Interviewer: The target is a CARD domain-containing protein, with this sequence: MRESFEKQKRLLHDRYGAFSMEDRRRILCYLRKKNILTYRQMERLKHELLRLESKRVQCELDGNEVQAEAVESKILKKKEQFLKVLAQNKK

The starting nanobody, numbered sequentially along its chain, is: QVQLVESGGGLVQAGGSLRLSCAASGSIFNAYLIGWYRQAPGKQRELVAAIDSDGNTNYADSVKGRFTLSRDNAKNTVYLQMNSLKPEDTAVYYCNVVYSRDYWGQGTQVTVSS

Where do they meet?

Designer: All structures and binding outcomes here are computed, not measured. The site is helical, mainly target residues 46 to 62, plus a patch around M21 and R24. Binder framework residues Y37 and W104 cover target V57 and L61, while binder D54 and D102 form salt bridges with target K46 and R56.

Interviewer: Does A50V/D52Y/S53W in the binder's CDR2 undermine what the start does well?

Designer: Yes, severely, by prediction. The larger side chains reach the target's L50 to V57 stretch, but the pose shifts. Position 53 loses its hydrogen bond to target R24, and the framework backbone loses its bonds to target Q58. The added bulk may not fit the original arrangement.

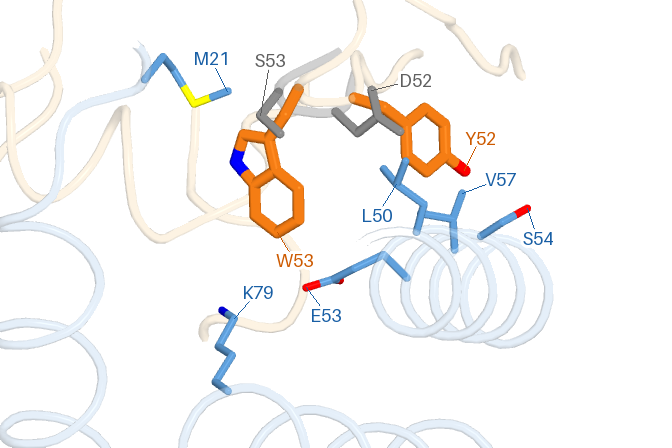
S53W and D52Y near target L50, E53, S54 and V57, with the designs superposed, old side chains gray, new ones orange and target residues blue. In every panel, a dashed line is a polar contact in that particular model; the text goes by what most predictions agree on, which may be fewer bonds.

Interviewer: What happens to binding with D52S/S53Y/N56S, also in CDR2?

Designer: Predicted binding falls sharply. Y53 lies against target M21, R24 and K46 but lacks the serine's hydrogen bond. Neither new serine holds a steady contact, so the touch between binder N56 and target H47 disappears.

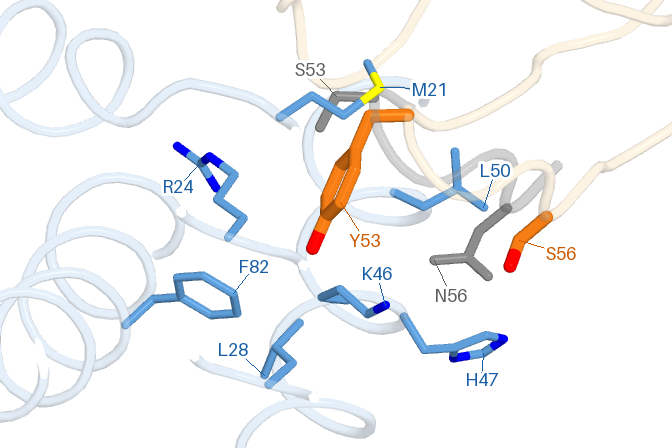
S53Y and N56S with target M21, R24, K46 and H47.

Interviewer: Is L33N/S100D, in CDR1 and CDR3, neutral?

Designer: No, it is predicted to be beneficial, and it becomes the parent, the design that later substitutions build on. N33 only grazes target L50 and E53, where leucine sat snugly, and D100 has no stable partner. Binder Y99 gains contact with target H13, but the contacts don't clearly explain the improvement.

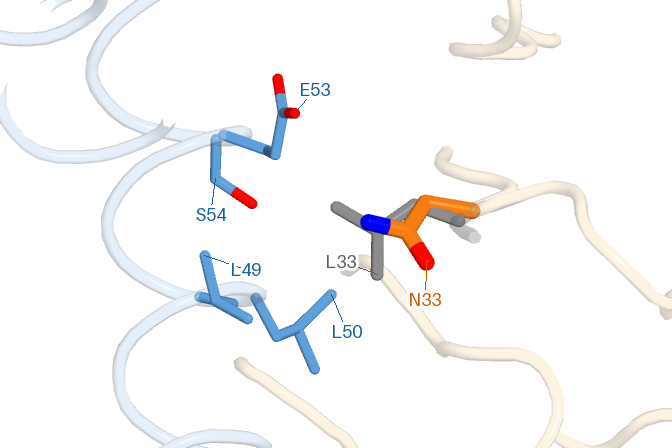
L33N beside target L50, E53 and S54.

Interviewer: After Y99Q/R101E in CDR3, does binding go down?

Designer: Yes, steeply in the prediction, with no reliable pose. The parent's Y99 ring rests on target H13, while R101 has no steady contact. Losing the ring or reversing the charge could be responsible.

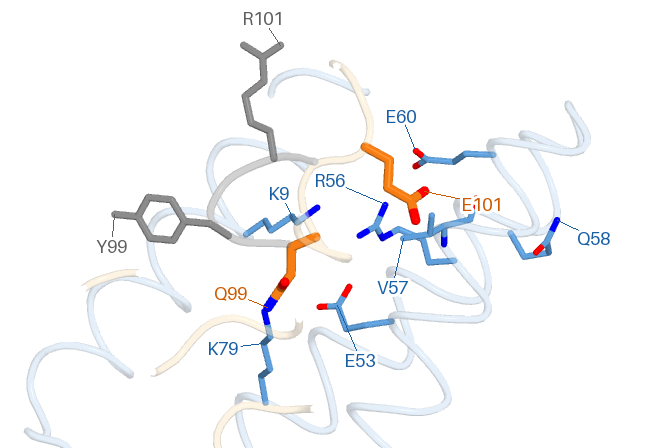
Y99Q and R101E laid onto the parent's pose, near target K9, R56 and E60.

Interviewer: Is N33F/D52L/Y99F, touching every CDR, an improvement or a regression?

Designer: A large predicted regression. Binder N33 and D52 only skim the surface around target L50, and Y99 meets target H13. All become more hydrophobic, but the complex is too uncertain to show their new contacts.

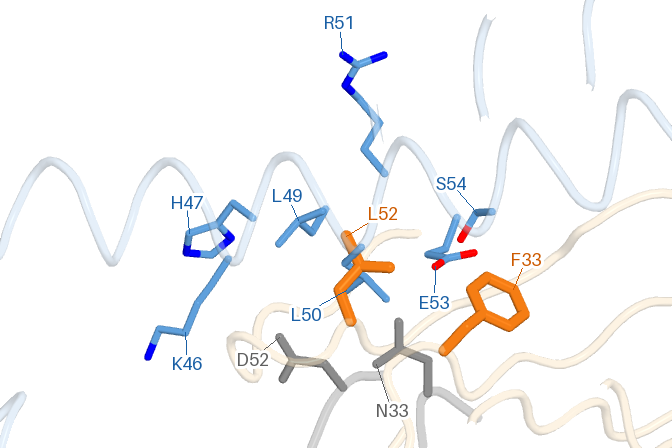
D52L and N33F laid onto the parent's pose, near target K46, L50 and E53.

Interviewer: A50I/D52M in CDR2: good idea or bad for binding?

Designer: Bad, with a heavy drop expected. Both original residues brush target L50, yet larger hydrophobic replacements yield no trustworthy pose. A light contact need not mean there is room to fill.

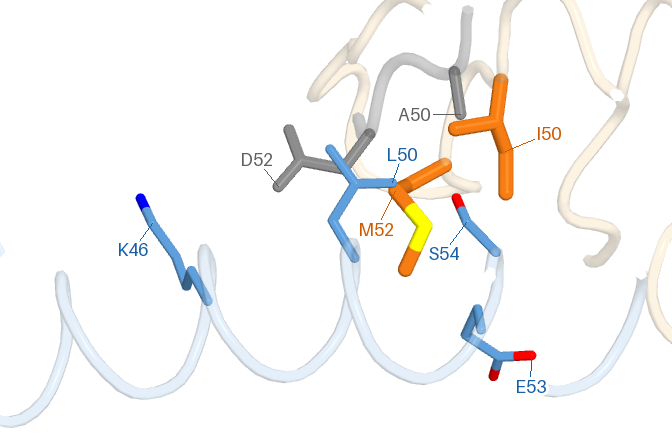
A50I and D52M with target K46, L50 and S54.

Interviewer: Does N30Y/S53N/V98R, spread across the CDRs, undermine the parent?

Designer: Yes, predicted binding is far weaker. Position 30 leaves target M21, and position 53 gives up its bond to target R24. R98 forms salt bridges with target E53 and E72 but also approaches target K9 and R56, whose positive charges may offset that gain.

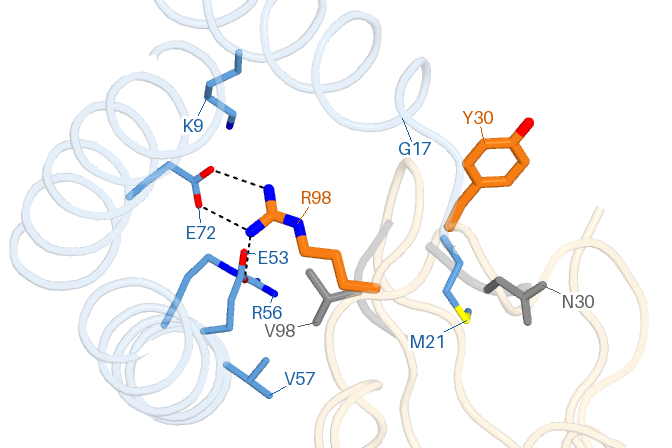
V98R and N30Y with target K9, M21, E53, R56 and E72.

Interviewer: What does I28Q/N33K/I51N, in CDR1 and CDR2, do to binding?

Designer: Binding is predicted to decrease. K33 makes fuller contact with target L50, E53 and S54, while binder L47 loses target S54. Positions 28 and 51 stay marginal to the interface. Position 51 usually faces the nanobody's core, so asparagine might unsettle the loop.

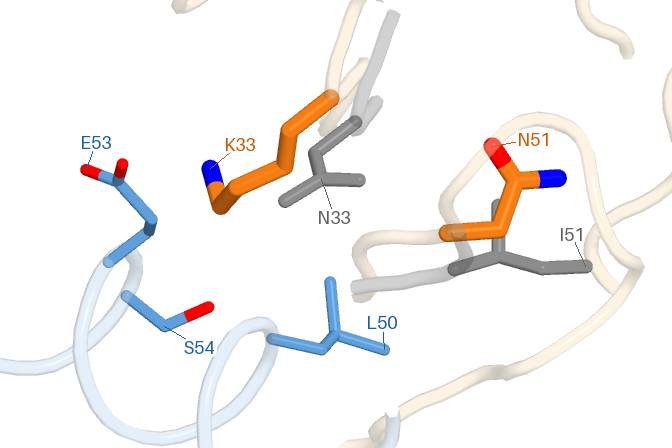
N33K and I51N near target L50, E53 and S54.

Interviewer: Is A31L/D52E/Y99F, again across the CDRs, a neutral change?

Designer: No, it is computed to be highly detrimental, and no dependable pose emerges. Binder A31 has no steady contact to lose, E52 keeps its charge and F99 keeps a ring. Even conservative substitutions may matter, though these cannot be separated.

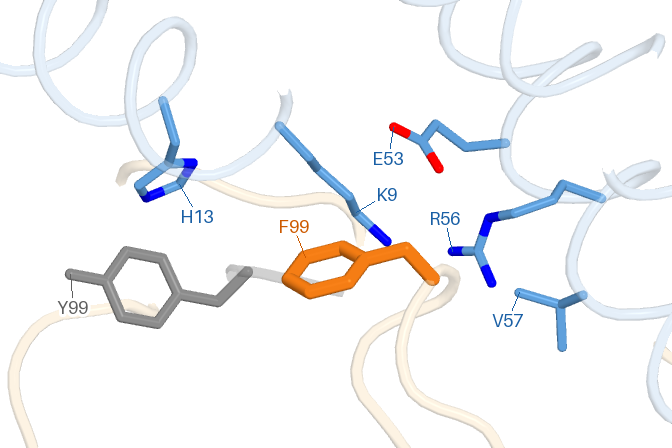
Y99F laid onto the parent's pose, near target K9, H13 and R56.

Interviewer: Does binding drop with S53N/D102S, in CDR2 and CDR3?

Designer: Yes, the predicted drop is large. S102 replaces an uncomfortable closeness to negative target E60 with a hydrogen bond, but surrenders the salt bridge to target R56. N53 trades the bond to target R24 for contact with target M21. The lost interactions probably outweigh the new ones.

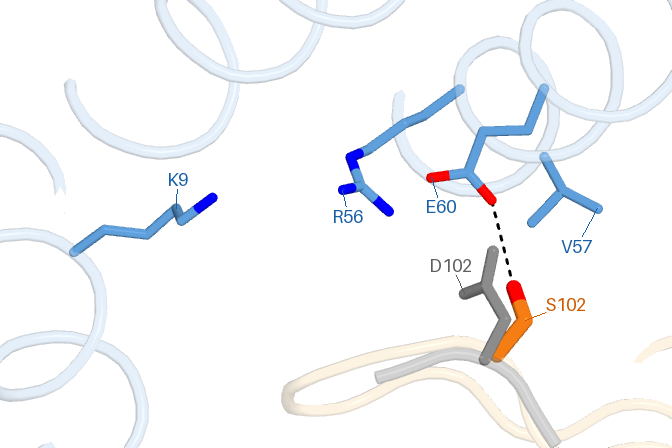
D102S with target R56, V57 and E60.

Interviewer: Is N30W/D52L, in CDR1 and CDR2, a step forward or back?

Designer: A long step back in the model. Where N30 touched target M21, tryptophan spreads from target G17 to R24, and L52 meets target E53. These contacts belong to a different pose, so they don't simply add to the parent's interface.

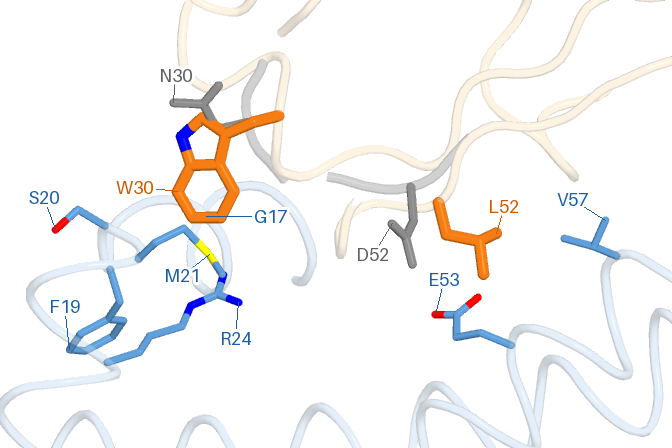
N30W and D52L, with the designs superposed, near target G17, M21, R24 and E53.

Interviewer: And D54P/N96L, in CDR2 and CDR3: good or bad?

Designer: Bad, as predicted affinity falls a long way. Proline still touches target K46 but cannot form the salt bridge, and it constrains the backbone. Closer contact between L96 and target V57, and a new bond from binder N33 to target S54, apparently don't compensate.

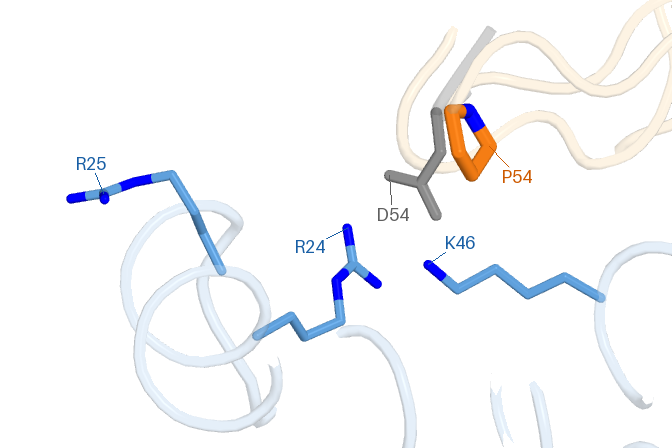
D54P with target R24, R25 and K46.

Interviewer: Does A50V/I51V/D102E, in the same loops, undermine the parent?

Designer: Yes, badly by prediction, leaving the pose unresolved. Binder positions 50 and 51 only graze target L50 in the parent. Glutamate preserves the charge facing target R56, but its extra length might spoil the geometry. The cause remains uncertain.

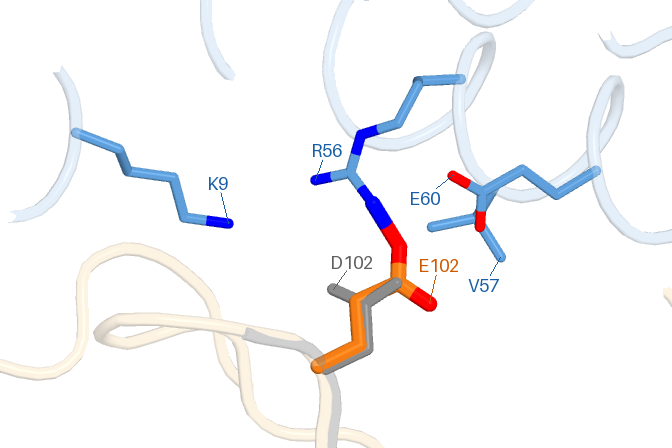
D102E near target R56, V57 and E60.

Interviewer: What happens with I28S/N33Q/D100E, in CDR1 and CDR3?

Designer: Predicted binding increases, and this becomes the parent. Q33 reaches further than asparagine, lying against target L50 and hydrogen bonding to target S54. E100 now contacts target H13, while S28 remains off the interface. Longer polar side chains plausibly help, though none is tested alone.

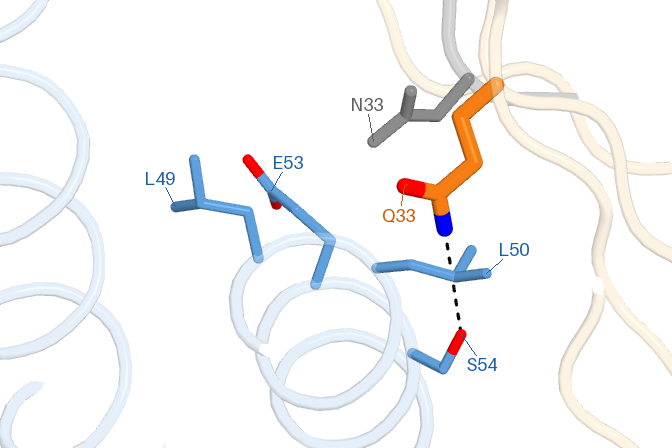
N33Q beside target L50, E53 and S54.

Interviewer: Is S53L/V98R, in CDR2 and CDR3, neutral?

Designer: No, it is predicted to be detrimental. L53 meets target R24, where this parent's serine only brushes target M21. R98 again bridges to target E53 and E72, and bonds to target H13, but sits near positive target R56 and K79. Binder E100 also loses target H13. This mixed-charge patch may suit arginine poorly.

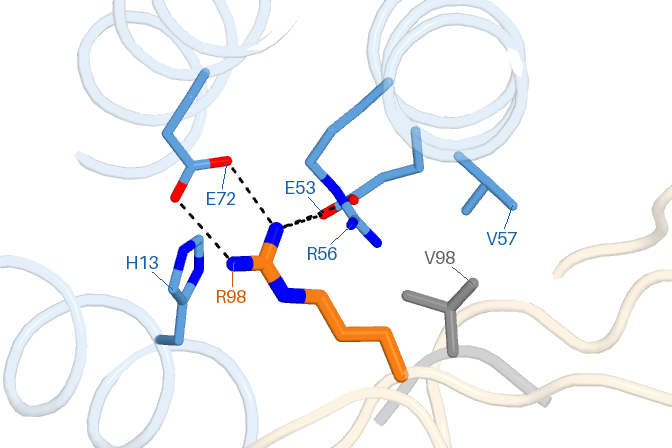
V98R with target H13, E53, R56 and E72.

Interviewer: After S53G/D54R in CDR2, does binding go down?

Designer: Yes, greatly, according to the model, and the nanobody sits differently. G53 has no stable contact. R54 loses the salt bridge to target K46 and only skims target L50. Putting a positive charge opposite lysine is a likely cause.

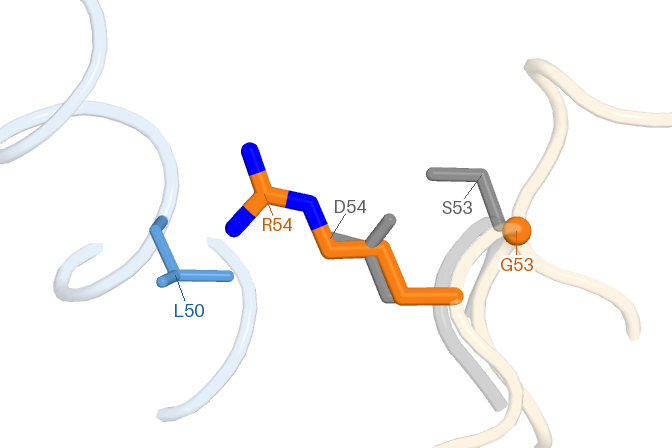
D54R and S53G, with the designs superposed, near target L50.

Interviewer: Is Q33Y/D52N/D102S, across the CDRs, an improvement or a regression?

Designer: A major predicted regression. Y33 keeps the bond to target S54, N52 settles against target L50, and S102 bonds to target E60. However, the salt bridges to target K46 and R56 vanish, along with the backbone bonds to target Q58. These losses probably dominate.

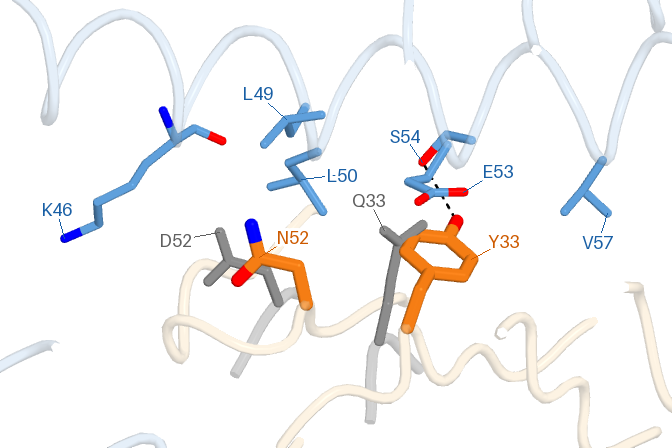
Q33Y and D52N with target K46, L50, E53 and S54.

Interviewer: Which design is best overall?

Designer: The one carrying I28S/L33Q/S100E relative to the start, which has stronger predicted binding and a confidently modelled interface: QVQLVESGGGLVQAGGSLRLSCAASGSSFNAYQIGWYRQAPGKQRELVAAIDSDGNTNYADSVKGRFTLSRDNAKNTVYLQMNSLKPEDTAVYYCNVVYERDYWGQGTQVTVSS

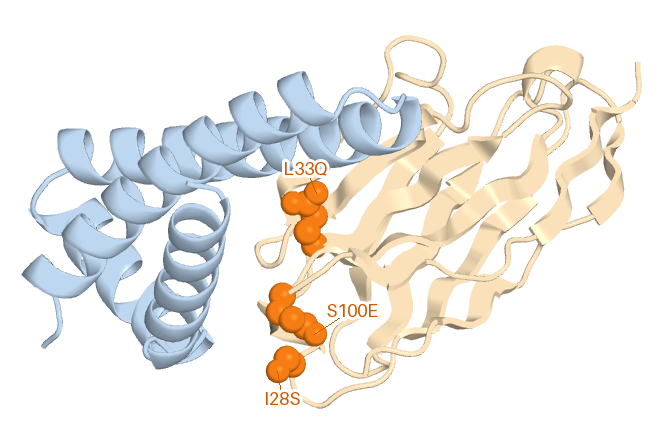
The final complex, with the target pale blue, the binder pale orange and side chains that differ from the start as orange spheres.

Interviewer: So what does this target want from a binder?

Designer: The predictions favor keeping binder Y37 and W104 as aromatic cover for target V57 and L61, with the backbone of binder R45 and L47 bonded to target Q58. They favor aspartates at binder 54 and 102, opposite target K46 and R56. Binder asparagines 30, 56 and 58 supply contacts with target M21, H47 and L50, respectively.

At binder 33 they favor glutamine, which can both lie against target L50 and bond to target S54. Binder Y99 and E100 offer a ring and a long polar side chain to target H13.

They disfavor extra bulk at binder 30 and 50, arginine at 98, and replacing D52 or S53, even though those residues make little contact in the final design. Since substitutions always come in groups, these preferences are inferences. New contacts appear to be worth little when they cost the existing pose or its salt bridges.